The target is a CAP domain-containing protein, shown here as what may be a single domain, and the binder is a nanobody. Every structure and every effect on binding below comes from computation rather than measurement.

Target sequence: MWSCKLEAAAESHSQDMAANDYFSHTGPNGAGIEQRVDNQDYVWQAVGENIAAGHTSVSAMVGGWLESPGHCRHIMNDTFTEMGMAKAEDSESRYSTYWTQTLGNPR

Starting nanobody: QVQLVESGGGLVRTGGSLRLSCAASGSSIKDDMIKWYRQAPGLQREWIATIGRRDRTWYASSVEGRFTGSRENEETVYLYLNNLEPEDTAVYYCEVSDFRTAENYWGQGTQVTVSS

Predicted complex (target, then binder):
């Protein structure tokens, strides 16, 4: 099920990666998914995150995640009941395109 | 797999300075985001500084103006610690976020002790 709050958290991270030219689950100030979802007032029991860079389509991005053991484990984790996803672009960044999927199980 | 070694820690008096080093053995980290954390006894690890691509830097408010991060070369970054206070006593760690895989790697840490 789609969550607008999880989508906003994903968008924040994708935009930060693009603007600050990095590829990591942790931003420059050390903050991770927990802070990003808390900033959206999402009350959670569990959260997870997948990131990708350099893909130009949703199907290419999802295919890359399914081939990766860590990403596949998050996608196949039935603990999560909600999700959101967002892309950001910056042509001056290393990968140009950055995707975040934020997964959640609300409290 | 990136192997990181922190060094440059030591014992200094209040007001002293140290230069910490984070070196990647046999690997370039020029495109990676490098973070510095510290952990005082009994406390949680605290983020203090980040060195990104294109000489971008970020600092926690607790160290801004006193600590300065820079890149030495493709394998080594420095953290300059100035005007040290006893509260800066901690083990200092560097973390590399691999630009290609988004995996994080940590060093073993270097002890900084600031005496009154």
């Amino acid at each position: 099920m789609w969550s607008c709050k999880l989508e906003a958290a994903a968008e924040s991270h994708s935009q930060d990666m693009a603007a600050n030219d990095y590829f990591s689950h942790t931003g420059p100030n050390g903050a991770g998914i927990e802070q990003r979802v808390d900033n959206q007032d999402y009350v959670w029991q569990a959260v997870g995150e997948n990131i990708a860079a350099g893909h130009t389509s949703v199907s290419a991005m999802v295919g890359g995640w399914l081939e990766s053991p860590g990403h596949c484990r998050h996608i196949m984790n039935d603990t999560f009941t909600e999700m959101g996803m967002a892309k950001a672009e910056d042509s001056e960044s290393r990968y140009s395109t950055y995707w975040t999927q934020t997964l959640g199980n609300p409290r | 797999q990136v192997q990181l070694v922190e060094s440059g820690g030591g014992l200094v008096r209040t007001g002293g300075s140290l230069r910490l080093s984070c070196a990647a053995s046999g690997s370039s980290i020029k495109d990676d985001m490098i973070k510095w954390y510290r952990q005082a006894p009994g406390l949680q690890r605290e983020w203090i500084a980040t060195i990104g691509r294109r000489d971008r830097t970020w600092y926690a408010s607790s160290v801004e103006g006193r600590f300065t991060g820079s890149r030495e070369n493709e394998e080594t970054v420095y953290l300059y610690l100035n005007n040290l206070e006893p509260e800066d006593t901690a083990v200092y760690y560097c973390e590399v976020s691999d630009f290609r895989t988004a995996e994080n790697y940590w060093g073993q840490g270097t002890q900084v002790t600031v005496s009154s």

The site centers on the target loop from D21 to G30. Around it lie helical A19 and N20, strand residues I51 and A53, and a second loop bearing E92, R94 and Y95. Numbering runs sequentially along each chain, not by an antibody scheme. Each trial makes replacements in the parent, the best design up to that point, and is compared with it.

## Trial 1: K35V

K35V, in CDR1, gives a predicted loss. The parent's lysine lies against target T26, P28 and G30, while the variant cannot be placed reliably on the target. A short, branched valine probably lacks the reach to follow this loop, so K35 stays.

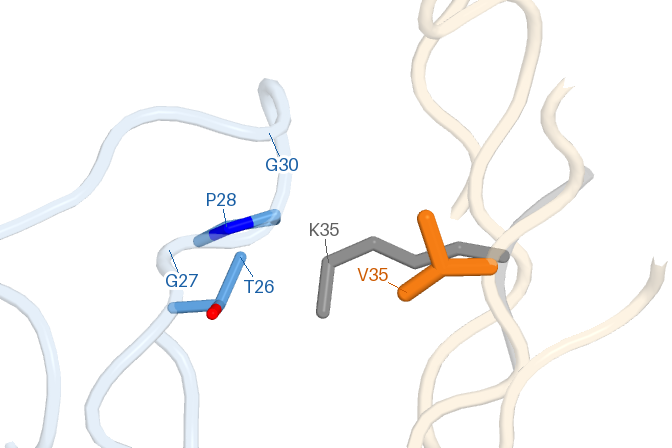
K35V beside target T26, G27, P28 and G30, with the old side chain gray, the new one orange and target residues blue. In every panel, a dashed line is a polar contact in that particular model; a bond that most other predictions lack is treated as absent in the text.

## Trial 2: R56E and D98S

Together, R56E in CDR2 and D98S in CDR3 greatly reduce predicted binding. Binder R56 donates a hydrogen bond to the backbone of target A19 and rests on N20, whereas D98 only grazes target F23. Glutamate cannot ordinarily donate that bond and brings a negative charge toward acidic target D21. With no dependable pose and two simultaneous changes, the cause remains open. Neither is kept.

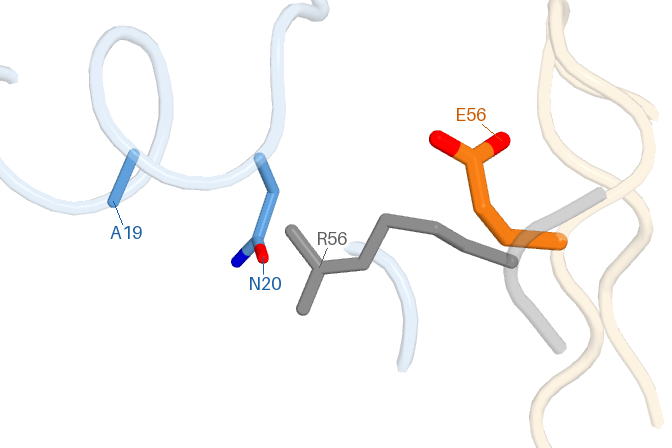
R56E with target A19 and N20.

## Trial 3: D98A

D98A, in CDR3, is computed to be unfavorable, and D98 is retained. The aspartate's faint contact with target F23 does not explain this, and the variant has no trustworthy pose. D98 may help shape CDR3, in which case its removal could also have mattered in trial 2.

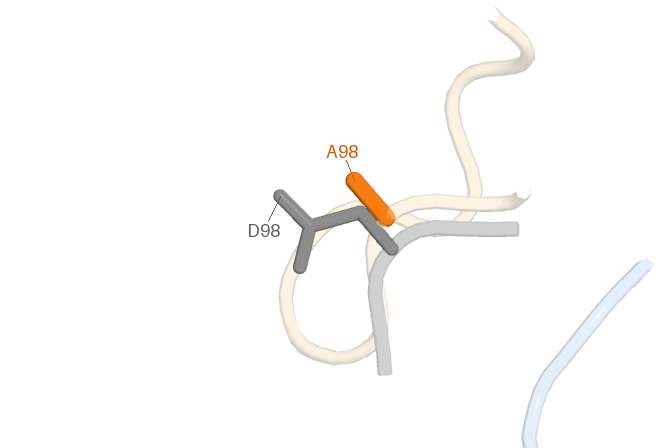
D98A, with no target residue near enough to be drawn.

## Trial 4: R54K

With R54K in CDR2, predicted binding is essentially unchanged. The arginine forms a salt bridge with target D21 and a hydrogen bond to the backbone of E92. Lysine keeps the charge but makes no persistent contact, which suggests that those exposed bonds add little. The parent stands.

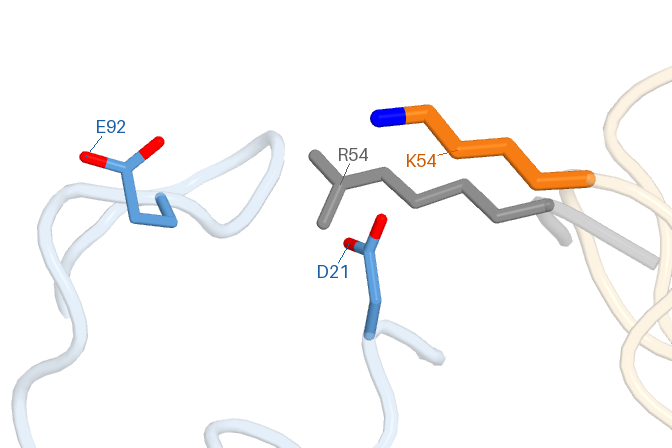
R54K with target D21 and E92.

## Trial 5: R56H and A102K

Combining R56H in CDR2 with A102K in CDR3 brings a large predicted loss, and both are dropped. Histidine may be too short to reproduce the contacts of R56 with target A19 and N20. Binder A102 sits against target F23, where a long, charged lysine could be hard to accommodate. No reliable pose emerges, and either change could be responsible.

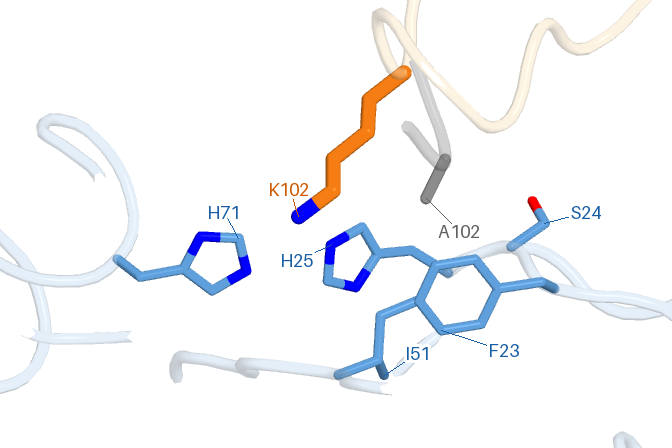
A102K among target F23, S24, H25, I51 and H71.

## Trial 6: R53A

The CDR2 variant R53A is superior by the score and becomes the parent. The arginine makes a salt bridge with target D21 but also presses against target R94, another positive residue. Alanine keeps only a close contact with D21, and the backbone of binder D31 gains a hydrogen bond to R94. Relieving crowding and like-charge repulsion seems to be worth more than the salt bridge.

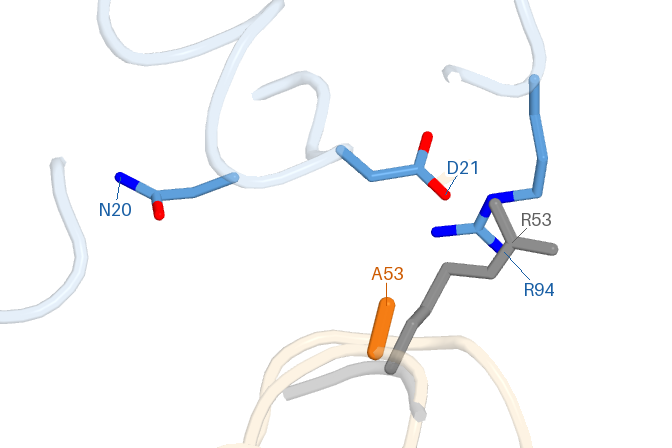
R53A with target N20, D21 and R94.

## Trial 7: W58E and F99Y

The pairing of W58E in CDR2 and F99Y in CDR3 is computed to be strongly unfavorable, so the parent stays. Binder W58 covers target N20 and P28. F99 nestles among target Y22, F23, R94 and Y95, and its backbone hydrogen-bonds to Y95. Glutamate removes a broad ring, while tyrosine adds a hydroxyl that may lack room or a partner. The variant's placement is uncertain, and the two effects cannot be separated.

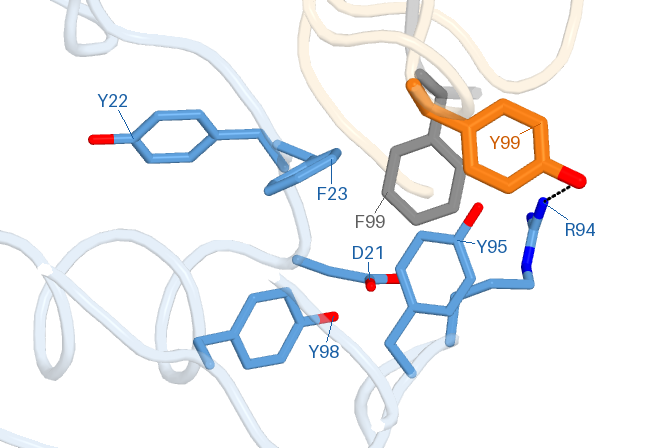
F99Y with target D21, Y22, F23, R94, Y95 and Y98.

## Trial 8: T50I

T50I, in CDR2, sharply reduces predicted binding and is discarded. Threonine both touches target P28 and hydrogen-bonds to its backbone. Isoleucine is similarly branched but larger, and has no hydroxyl. No convincing pose is found, plausibly because it would cover a backbone carbonyl without offering it a partner.

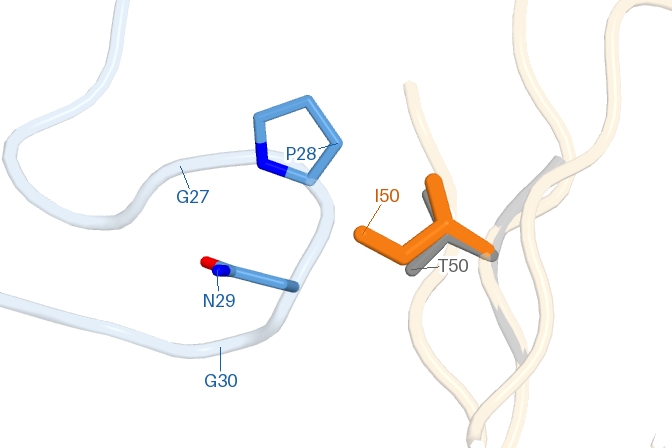
T50I near target G27, P28, N29 and G30, with the variant overlaid on the parent's pose.

## Trial 9: T50G and T101M

A large predicted loss follows T50G in CDR2 with T101M in CDR3, and neither goes forward. Glycine can supply neither the hydroxyl nor the surface that T50 presents to target P28, while T101 merely brushes target F23. The variant lacks a dependable pose. A need for the T50 hydroxyl would fit both this trial and trial 8, although methionine may contribute here.

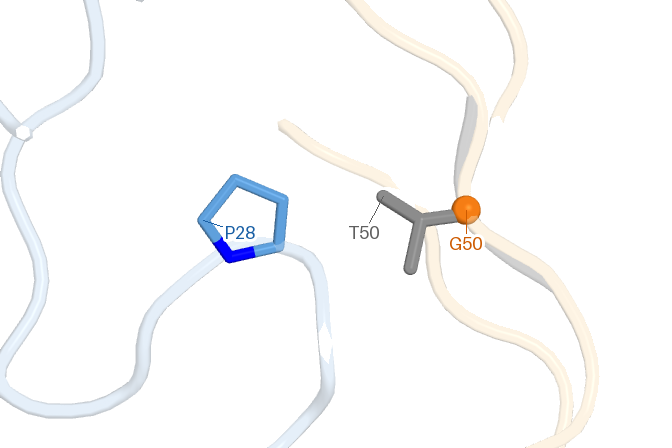
T50G beside target P28, with the variant overlaid on the parent's pose.

## Trial 10: R100P

R100P, in CDR3, yields a predicted gain and is carried forward. Arginine skims target F23 and Y95, and proline just as lightly skims F23 and H71, so the explanation probably lies elsewhere. Binder S97 settles against target S24, F99 reaches target A53, and D32 takes over a salt bridge to target R94 from D31. Binder K35 gives up its contacts with P28 and G30. Proline restricts the backbone and may hold CDR3 in a better-fitting shape.

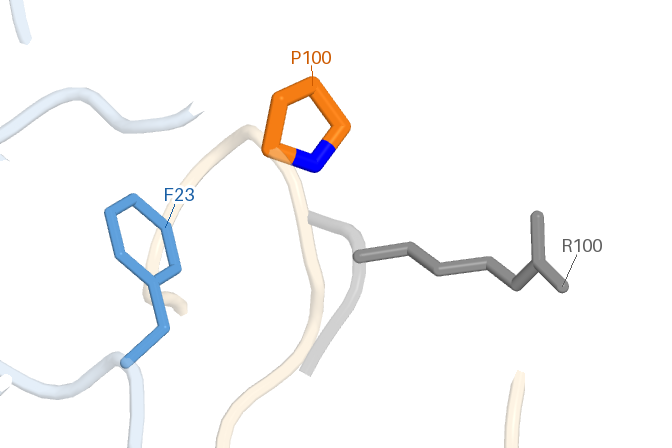
R100P beside target F23, with the old binder overlaid on the new pose.

## Trial 11: G52L

The CDR2 variant G52L is far inferior by the score, and glycine stays. Glycine has no lasting target contact, whereas leucine meets target N20, Y22 and P28. However, binder W58 shifts from target N20 to N29, and K35 loses target T26. The added bulk appears to wedge its neighbors out of position, so new contacts need not mean a better fit.

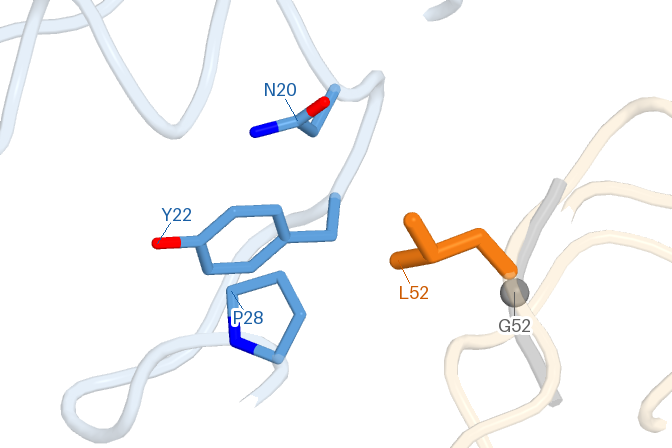
G52L with target N20, Y22 and P28.

## Trial 12: E95S and N104D

Predicted binding is improved by E95S and N104D, both in CDR3, and the pair enters the parent. Binder position 95 makes no sustained target contact before or after, and position 104 stays at the fringe of target S24. The contacts do not explain the gain. Relocating a negative charge might help the loop's shape or electrostatics, but neither replacement can be credited alone.

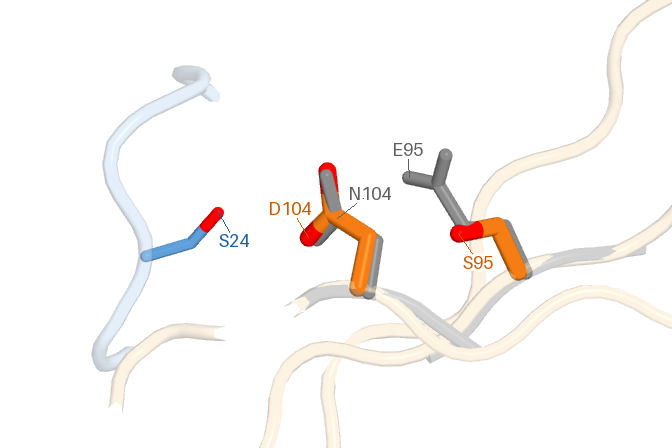
N104D and E95S, with target S24.

## Trial 13: P100R

P100R, which restores the original CDR3 arginine, is computed to be highly unfavorable. Both residues contact the target only marginally. With arginine, binder F99 leaves target F23 for D21, Y22 and R94, S97 no longer rests against target S24, and the salt bridge from D32 to target R94 disappears. This largely mirrors trial 10 and supports the idea that proline organizes its surroundings. P100 is kept.

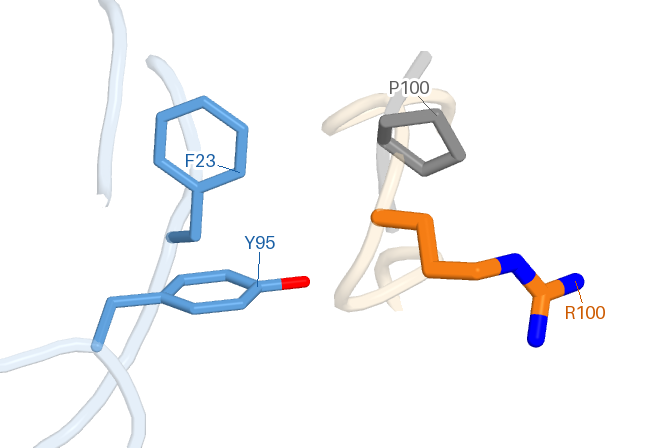
P100R with target F23 and Y95.

## Trial 14: W58F

W58F, in CDR2, produces a predicted loss and is not adopted. Tryptophan spans target N20 and P28, but phenylalanine reaches only P28. Aromatic rings sit well against proline, yet the larger ring system seems necessary to cover both residues.

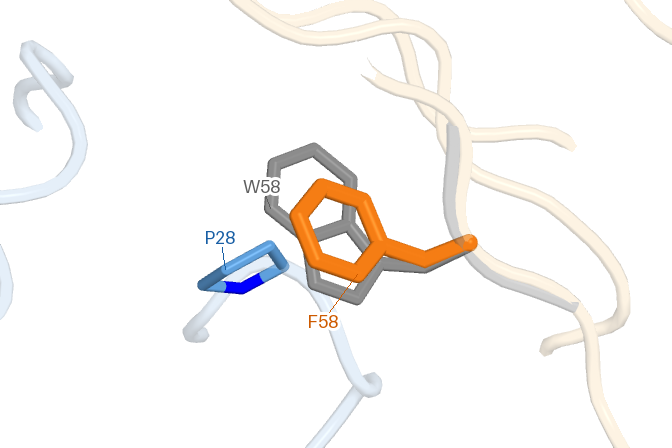
W58F beside target P28, with the old binder overlaid on the new pose.

## Trial 15: D32Y and A53S

With D32Y in CDR1 and A53S in CDR2, the design is inferior by the score, and the parent is unchanged. Tyrosine trades the aspartate's salt bridge with target R94 for a glancing contact. Serine hydrogen-bonds to target D21, which alanine simply leans on. Across the interface, binder F99 loses contact with the target's own A53. The lost charge pair is a plausible cause, but the serine's effect is not isolated.

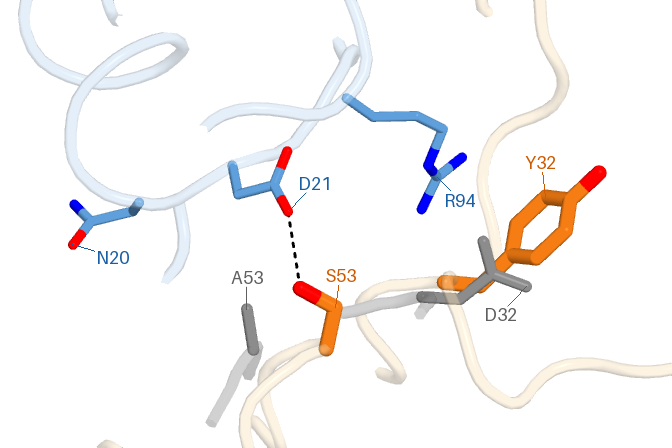
A53S and D32Y with target N20, D21 and R94.

## Trial 16: W58D

W58D, in CDR2, leaves predicted binding much reduced, so tryptophan remains. Like phenylalanine, aspartate touches target P28 and misses N20, but it also puts a small, charged group against the nonpolar proline ring. That may explain why it fares worse than phenylalanine, and it agrees with the W58E pairing in trial 7.

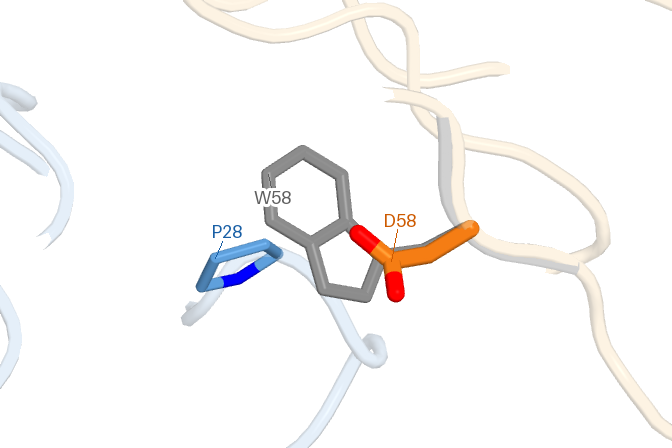
W58D beside target P28, with the old binder overlaid on the new pose.

## The final design

The best design overall carries R53A, E95S, R100P and N104D. It is far superior to the starting nanobody by the score, and its interface is predicted with moderate confidence.

Final nanobody: QVQLVESGGGLVRTGGSLRLSCAASGSSIKDDMIKWYRQAPGLQREWIATIGARDRTWYASSVEGRFTGSRENEETVYLYLNNLEPEDTAVYYCSVSDFPTAEDYWGQGTQVTVSS

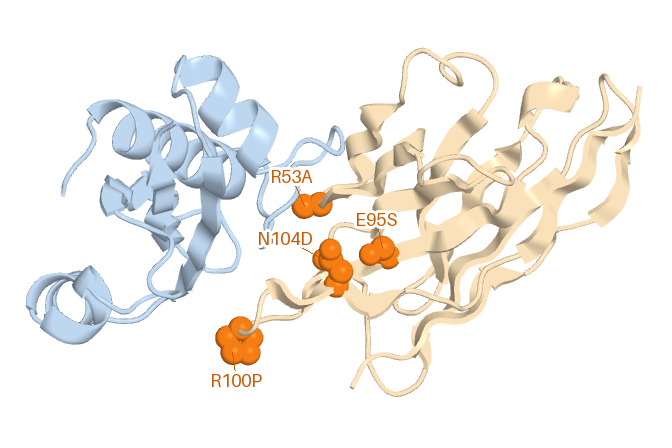
The whole final complex, with the target pale blue, the binder pale orange and side chains that differ from the start as orange spheres.

## What this target wants

The predictions favor a close fit around target P28, which binder M33, T50, W58 and framework W47 surround. They prefer threonine's hydroxyl at binder position 50, tryptophan's broad ring at 58, lysine's reach toward target T26 at 35, and no added bulk at G52. R56, which finally hydrogen-bonds to target N20, is reasonable to keep, though it is only ever replaced alongside another residue.

Near target R94, the predictions favor a small residue at binder position 53 and, less certainly, an acidic one at 32. Arginine at 53 is best avoided, while 54 tolerates lysine.

In CDR3, they favor P100, D98, and S95 with D104 as a pair, all with little or no direct contact. The loop's modelled contacts come from S97 bonding to target S24, aromatic F99 against target F23, A53 and Y95, and small A102 against target H25 and I51. The clearest predicted liabilities are losing the proline, putting an acidic residue at 58, and adding nonpolar bulk at 50 or 52.